Antibody Fv variants against sulfurtransferase TusD

Target, sulfurtransferase TusD: MSSLSYCLLVTGPAYGTQQASSAYQFAQALITMGHKLNTVFFYREGVYNGNQLTSPASDEFDLVSAWQMMATEHRFSMHICIAAALRRGVIDAQQASELNLPVANLAEGFELSGLGTLAEAMLICDRVVQF

Starting design, numbered sequentially along each chain: VH: QVQLQESGAGLVKPSETLSLTCGVAGGSMGGAWWSWIRQPPGKGLEWIGEINSSGRTFYNPSLKSRVTISVDTSKSQFSLKLSSVTAADTAVYYCARAESIPGKYFYFDYWGQGTLVTVSS VL: DIQMTQSPSILSASVGDRVTITCRASQSIHDYLAWYQQKPGKAPTLVIYDVSNLYSGVPSRFSGTESGTEFTLTISSLQPDDFATYYCQQSYRAHLTFGQGTKLEIK

Computed backbone of the complex, before any changes:
């Protein structure tokens, strides 16, 4: 039986739509089936999945924390498009310093990256799935 | 052709910090994970932890409270610090490389020759 | 954490023998399994990755198979160079773990 490698492209926010939660469920399922998750790349509104300054209601699934926990149990990369993130106020410590901004809010486990990282992942992986 | 070489003090006193550096030659540090693995004399292999070129780390949970792994890509080096050592930390310490492509390259294809670190008064 | 248990701990064999070494995972690891060879005083070297793929330069007498959570390394005709200690390693979880080793000795 051959396992396949996957890149997931997530374009929806952590809350308010089902795109990111569907991507999370898909990631969980493919890992459990023995397929290999290479990269989850967050683009457009998907960048909000990396915003640690979120506080979901007590009856809501904490998707930002769920991504972080999955990435600590299984080795895969979580990349956030740097241009889309900065435009939407999702910022790491390096960018906050370079842009003279007062605070950084990128959650641990996520990293800001250019679209070249996505392009490379798409070339390496057997499957690319957009949400 | 990637080559790895461990360096550091071979004798460390109990309760002090073990400190090792791995020099990487023959390739860039990007696109890979850089690990420390140890082997007590006459015993098996134990993975300590790893780091990638952007500084993201994974640590063995049993060692996590005492381990720090760092990377300096400008010097093509990564390092291990293990605090509060005891005689149980006496081992040959290896540095090793794994490809970053999950599931097809999650194995250690290049190893350093290893360096013995003895914890003794 | 995923425990990897090897058997036997020590295997005595003669040149030309077919030998098998077994590694059992405490839970499913799918195909996230590698085998390493280590000679005395030397670093381990990769033999097999993803259960059955030979690493570059490894002789074709080495092979790997799986059944459920049990993994087997086979040497079809033992050569003098093959006397060493062998370790399996899983990478399904981020906490990488090795088997305790199987020492392959000359009879």
């Amino acid at each position: 039986m051959s396992s396949l490698s996957y890149c997931l492209l997530v374009t929806g926010p952590a809350y308010g739509t089902q795109q990111a939660s569907s991507a999370y469920q898909f990631a969980q399922a493919l890992i459990t089936m023995g397929h290999k998750l290479n990269t989850v790349f967050f683009y457009r509104e998907g960048v909000y999945n990396g915003n640690q300054l979120t506080s979901p209601a007590s009856d809501e699934f904490d998707l930002v924390s769920a991504w972080q926990m999955m990435a600590t149990e299984h080795r895969f990369s979580m990349h956030i498009c740097i241009a889309a993130a900065l435009r939407r106020g999702v910022i790491d410590a390096q960018q906050a310093s370079e842009l003279n901004l007062p605070v950084a809010n990128l959650a641990e486990g996520f990293e800001l990256s250019g679209l070249g990282t996505l392009a490379e992942a798409m070339l390496i992986c057997d499957r690319v799935v957009q949400f | 052709q990637v080559q790895l070489q461990e360096s550091g003090a071979g004798l460390v006193k109990p309760s002090e910090t073990l400190s090792l550096t791995c020099g990487v030659a023959g390739g860039s540090m990007g696109g890979a994970w850089w690990s420390w693995i140890r082997q007590p004399p006459g015993k098996g292999l134990e993975w300590i932890g790893e780091i990638n070129s952007s500084g993201r780390t994974f640590y063995n949970p049993s060692l996590k409270s005492r381990v720090t792994i760092s990377v300096d890509t400008s010097k093509s080096q990564f390092s291990l610090k293990l605090s509060s050592v005891t005689a149980a930390d006496t081992a040959v310490y290896y540095c090793a490389r794994a490809e970053s492509i999950p599931g097809k390259y999650f194995y250690f294809d290049y190893w350093g020759q290893g360096t013995l670190v003895t914890v003794s008064s | 954490d995923i425990q990897m248990t090897q058997s036997p701990s020590i295997l005595s064999a003669s040149v030309g023998d077919r030998v098998t070494i077994t590694c059992r995972a405490s839970q499913s690891i799918h195909d996230y399994l590698a085998w390493y060879q280590q000679k005395p005083g030397k670093a381990p070297t990769l033999v097999i990755y993803d259960v059955s793929n030979l690493y570059s330069g490894v002789p074709s007498r080495f092979s790997g198979t799986e059944s459920g959570t049990e993994f087997t390394l086979t040497i079809s005709s033992l050569q003098p160079d093959d006397f060493a200690t062998y370790y399996c390693q899983q990478s399904y979880r981020a906490h990488l773990t090795f088997g305790q080793g199987t020492k392959l000795e000359i009879k």

All structures and binding changes here are computed by a model that evaluates predicted interfaces, and none is measured.

1. Heavy I101 has no stable target contact, and light S91 grazes target R75. What follows from heavy I101->L with light S91->E? Prediction: The rank is about the same, so the starting design stays. Light E91 forms a salt bridge with target K36, while heavy L101 still makes no lasting contact. The added bridge brings no evident benefit in this pairing.

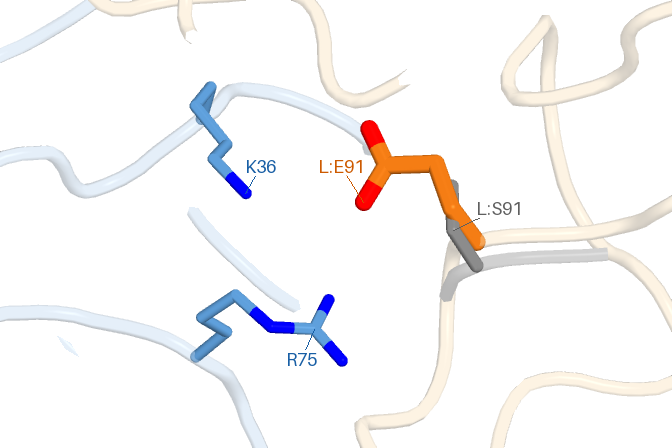
Light S91->E beside target K36 and R75, with the old side chain gray, the new one orange and target residues blue. Each close-up shows one of several predicted models, with close polar atoms joined by dashes; the description keeps to bonds found in a majority of the models.

2. Heavy F58 rests on target T72, while light Y92 packs against and hydrogen-bonds to target I31 and H74. How do heavy F58->I and light Y92->W fare? Prediction: The pair ranks lower and is dropped. Heavy I58 lies against target R75, and light W92 meets target I31 and G34 with neither hydrogen bond. Losing the tyrosine's bonds may matter, as may losing the heavy-chain ring.

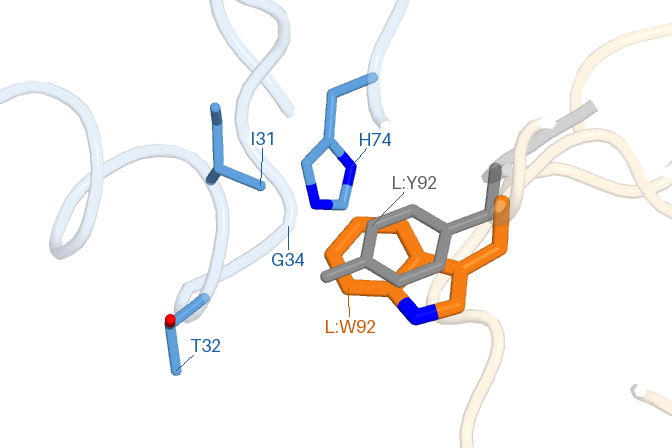
Light Y92->W with target I31, T32, G34 and H74.

3. Light D31 hydrogen-bonds to target S3 and forms a salt bridge with target K36; light S91 brushes target R75. What do light D31->P and S91->D do? Prediction: They bring a predicted loss and are not kept. Light P31 sits against target G34, light D91 finds no steady partner, and light H30 loses its contacts. Proline cannot replace the aspartate's polar bonds and may also distort the loop.

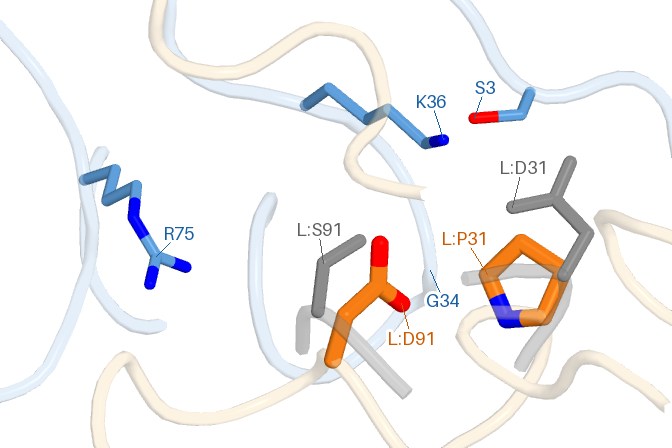
Light D31->P and S91->D with target S3, G34, K36 and R75.

4. Heavy S100 grazes target N38, and heavy F106 leans on target R75. How does the design respond to heavy S100->L and F106->W? Prediction: The calculation is about neutral, and the starting design remains. Heavy W106 packs against target K36 and R75 and bonds to the latter's backbone, while heavy L100 skims target I124. Heavy R56 loses its bond to the target A71 backbone, so the differences may cancel.

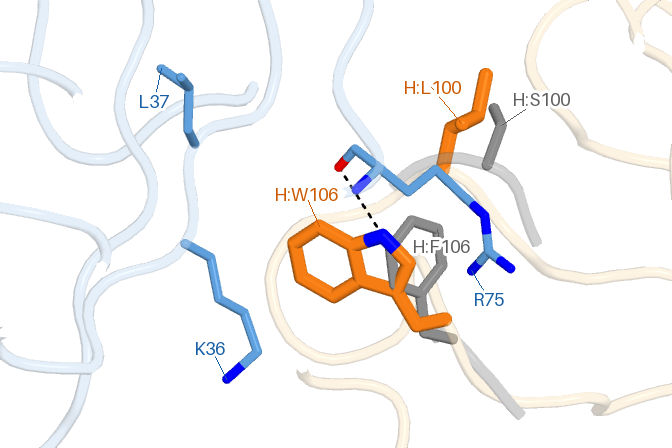
Heavy F106->W and S100->L with target K36, L37 and R75.

5. Heavy S100 and G103 only brush target N38 and K36, respectively. What comes of heavy S100->E with G103->D? Prediction: This is a predicted gain, and both changes enter the best design so far. Heavy E100 has no stable contact, and heavy D103 sits near the like-charged target D126. These contacts do not explain the gain.

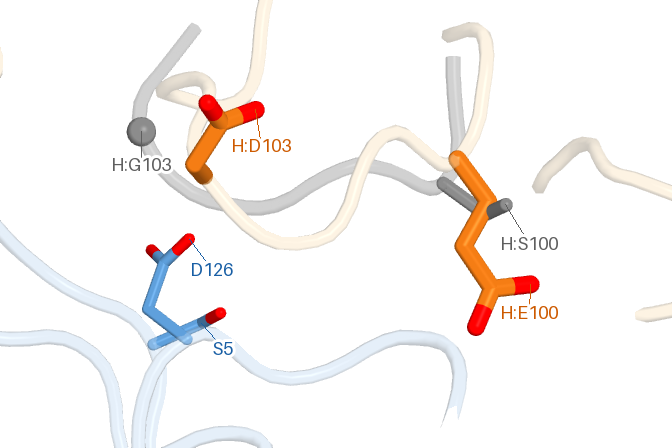
Heavy G103->D and S100->E with target S5 and D126, the previous binder overlaid on the new pose.

6. Heavy R56 hydrogen-bonds to the backbone of target F76, and heavy F106 lies against target R75. Where do heavy R56->Y and F106->S rank? Prediction: They rank far lower and are discarded. Heavy Y56 contacts target G109, heavy S106 hydrogen-bonds to target R75, and light A94 loses its bond to that arginine. A small hydroxyl may be a poor substitute for ring packing, though either change could be responsible.

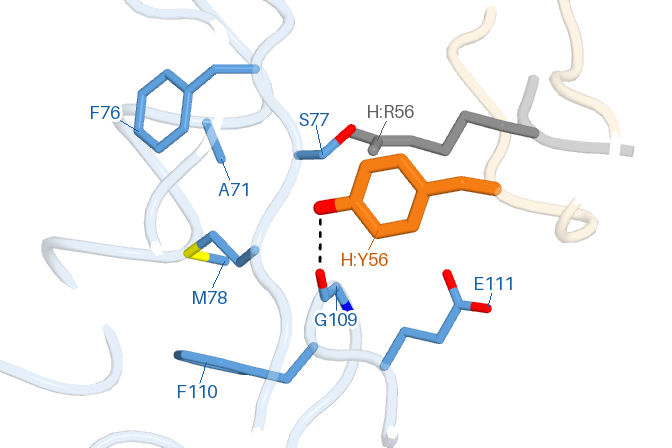
Heavy R56->Y with target residues including A71, F76, G109 and E111.

7. Heavy F106 rests on target R75; light H30 bonds to the backbone of target T32 and covers target M33 and G34. What about heavy F106->D with light H30->Y? Prediction: The variant is much less likely to bind, by the model, and is set aside. No reliable bound arrangement emerges, so new contacts cannot be assigned. Removing the phenylalanine ring or crowding the histidine's site could each contribute.

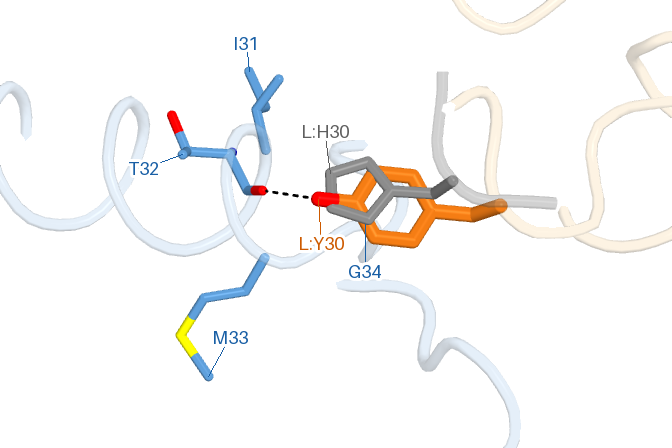
Light H30->Y with target I31, T32, M33 and G34.

8. Heavy F58 now lies against target R75. Light A94 touches target H74 and bonds through its backbone to target E73 and R75. What is expected of heavy F58->E with light A94->W? Prediction: The calculation strongly disfavors the pair, and neither is kept. The model cannot place the antibody with confidence. Tryptophan may be too bulky for such a close backbone approach, and glutamate gives up an aromatic surface.

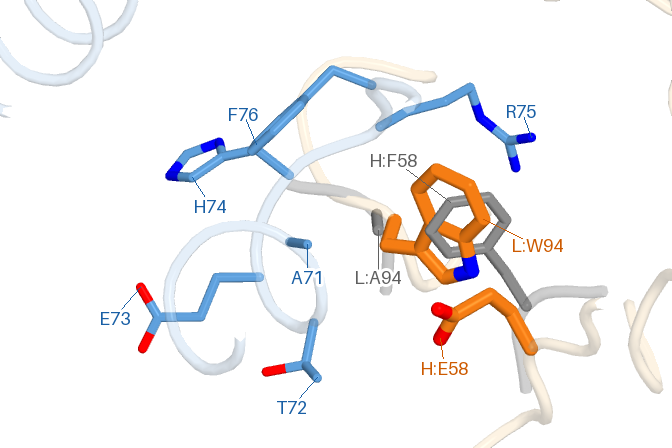
Light A94->W and heavy F58->E with target A71 through F76.

9. Heavy P102 packs against target I124, and light R93 forms a salt bridge with target E73. How do heavy P102->G and light R93->K compare with the best design so far? Prediction: The variant is predicted to bind better, and both changes carry forward. Light K93 keeps the bridge and lies along target E73 and H74. Heavy G102 has no steady contact, but heavy K104 settles against target S3, L4 and K36, and heavy D103 is no longer close to target D126. A more flexible loop, the lysine's fit, or both may help.

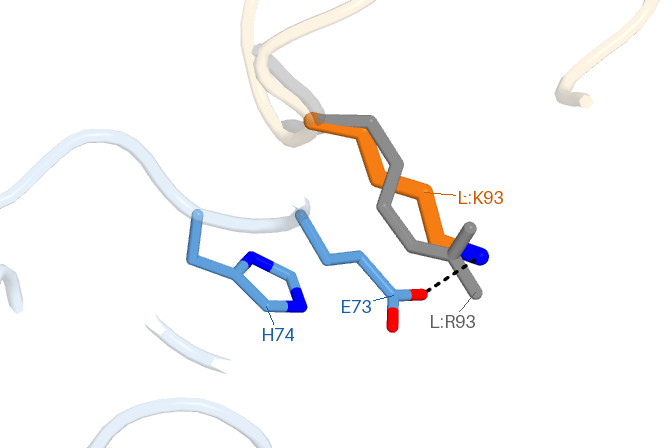
Light R93->K with target E73 and H74.

10. Light K93 pairs with target E73 and touches target H74, while light L96 skims target R75. What results from light K93->H and L96->D? Prediction: A large predicted loss rules the pair out. Light H93 makes only glancing contacts, although light D96 gains a salt bridge with target R75. That bridge may not repay the lost lysine contacts and the cost of taking a carboxylate out of water.

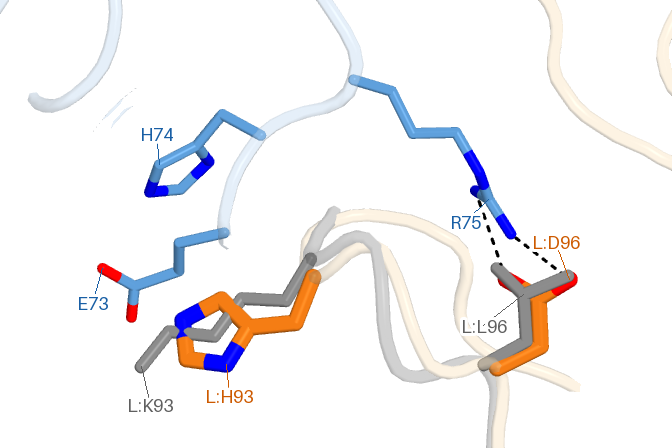
Light K93->H and L96->D with target E73, H74 and R75.

11. In the best design so far, heavy F58 covers target T72 and R75, and heavy E100 forms a salt bridge with target K36. What happens with heavy F58->N and E100->Q? Prediction: The design is predicted to bind far worse and is dropped. Heavy N58 hardly reaches the ring's former partners, and heavy Q100 just brushes target N38. Packing and a charge pair disappear together, so either could account for the loss.

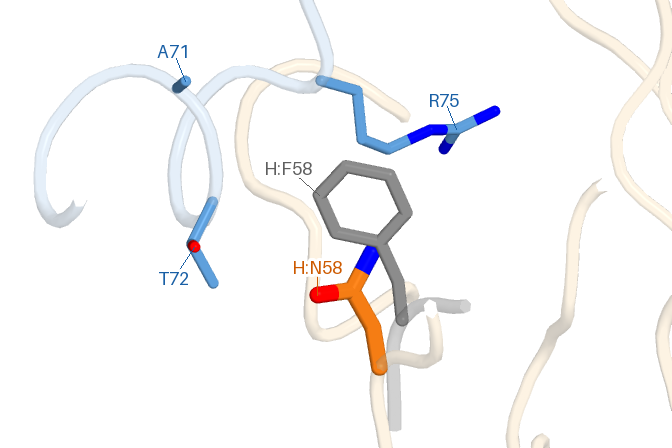
Heavy F58->N with target A71, T72 and R75.

12. Heavy F58 lies on target T72 and R75, and light Y92 holds target I31 and H74. How does the model judge heavy F58->V with light Y92->L? Prediction: It ranks them far lower, and neither carries forward. The antibody shifts, heavy V58 only grazes target T72, and light L92 retains just its backbone bond to target H74. Heavy K104 also loses its packing. The smaller aliphatic side chains probably cannot cover the surfaces the rings do.

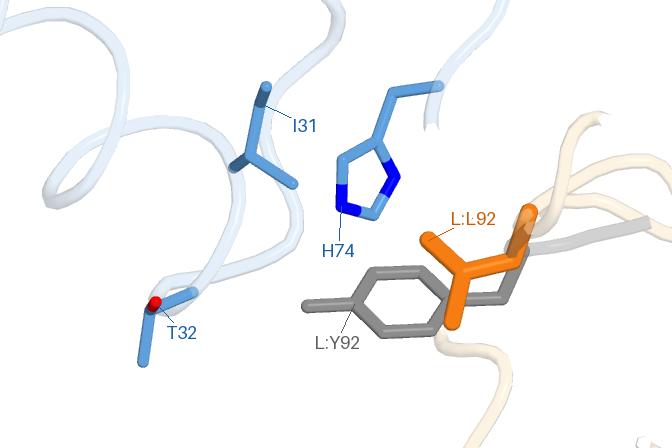
Light Y92->L with target I31, T32 and H74.

13. Heavy E100 pairs with target K36, and light L96 lightly touches target R75. What is the effect of heavy E100->T and light L96->I? Prediction: Predicted binding is essentially unchanged, and the best design so far stands. Heavy T100 has no lasting contact, while light I96 touches target R75 just as lightly. The salt bridge seems dispensable, which points toward heavy F58 as the greater loss in trial 11.

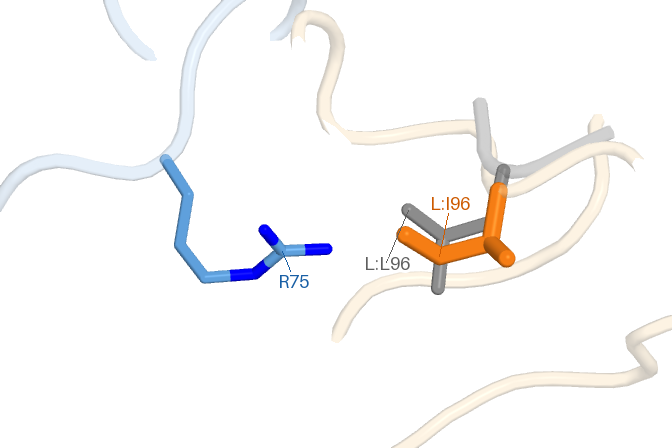
Light L96->I with target R75.

14. Light H30 contacts target T32, M33 and G34, and light Y92 engages target I31 and H74. What do light H30->L and Y92->S yield? Prediction: They are heavily disfavored by the calculation and are left behind. The modelled complex is too uncertain to read contacts from. Both original rings combine packing with a hydrogen bond to the target backbone, a double role that leucine and serine probably cannot fill.

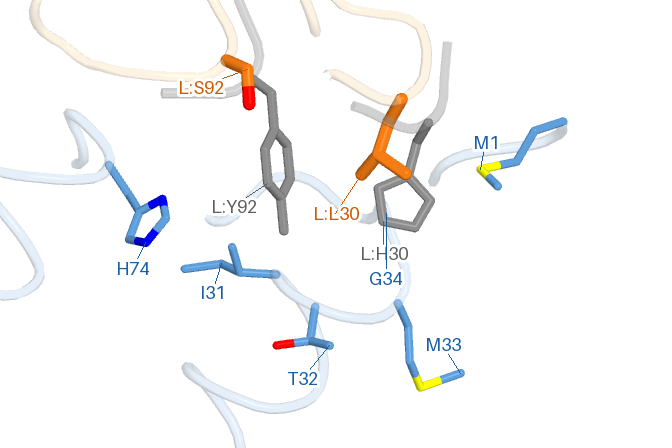
Light H30->L and Y92->S with target M1, I31 through G34, and H74.

15. Heavy Y105 hydrogen-bonds to target S3, and light D31 now only brushes target M1 and S3. Where do heavy Y105->F and light D31->Y leave the design? Prediction: It ranks about level, so the changes are not adopted. Heavy F105 lacks the hydroxyl and loses the contact, while light Y31 rests on target S3 and hydrogen-bonds to it. One bond may simply replace the other.

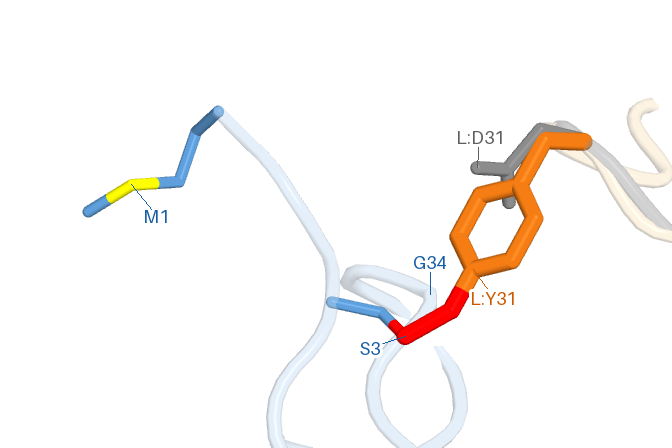
Light D31->Y with target M1, S3 and G34.

16. Heavy D103 grazes target K36, and light H95 has no stable target contact. How do heavy D103->G and light H95->P fare? Prediction: The pair is favored by the calculation and is kept. The backbones of heavy G103 and G102 hydrogen-bond to target N38 and S5, respectively, and heavy E100 also bonds to target N38. Light P95 has no steady contact, and light A94 loses its bond to target R75. Glycine may let the heavy loop approach more closely, and proline may stiffen the light loop, but their effects cannot be separated.

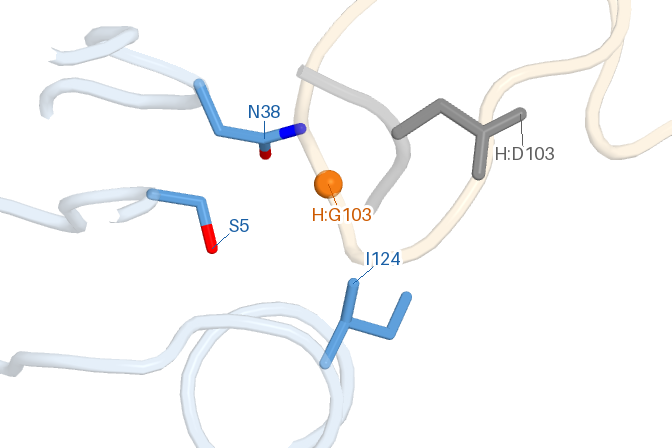
Heavy D103->G with target S5, N38 and I124.

The best design overall comes from trial 16. It carries heavy S100->E and P102->G and light R93->K and H95->P, with heavy position 103 back at its starting glycine. It ranks far higher than the start, and its interface is predicted with confidence.

Final design: VH: QVQLQESGAGLVKPSETLSLTCGVAGGSMGGAWWSWIRQPPGKGLEWIGEINSSGRTFYNPSLKSRVTISVDTSKSQFSLKLSSVTAADTAVYYCARAEEIGGKYFYFDYWGQGTLVTVSS VL: DIQMTQSPSILSASVGDRVTITCRASQSIHDYLAWYQQKPGKAPTLVIYDVSNLYSGVPSRFSGTESGTEFTLTISSLQPDDFATYYCQQSYKAPLTFGQGTKLEIK

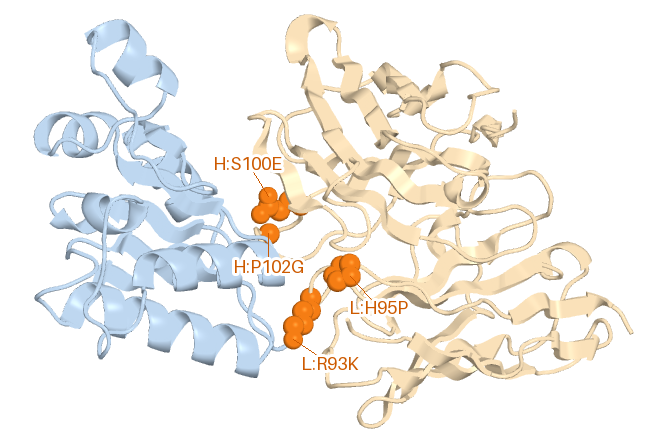
The whole final complex, with the target pale blue, the binder pale orange and side chains that differ from the start as orange spheres.

Against TusD, the predictions favor rings at several interface positions: heavy F58 over target T72 and R75, light Y92 against target I31 and H74, and light H30 along target T32 to G34. Every variant replacing one of these ranks lower, although each carries a second change. Heavy position 106 also appears to prefer an aromatic residue, either phenylalanine or tryptophan.

The favored design pairs heavy E50 with target R75 and light K93 with target E73, and keeps a small alanine at light position 94, where the backbones meet. Glycines at heavy positions 102 and 103 offer backbone bonds to target S5 and N38, next to heavy K104 on target S3 and K36. Heavy position 100 appears more tolerant.

The predictions argue against trading the rings for smaller or acidic side chains. They also disfavor the variants with proline at light position 31, tryptophan at light 94, or histidine at light 93 together with aspartate at light 96. A new salt bridge or hydrogen bond is no guarantee of a predicted gain, especially when packing is lost alongside it.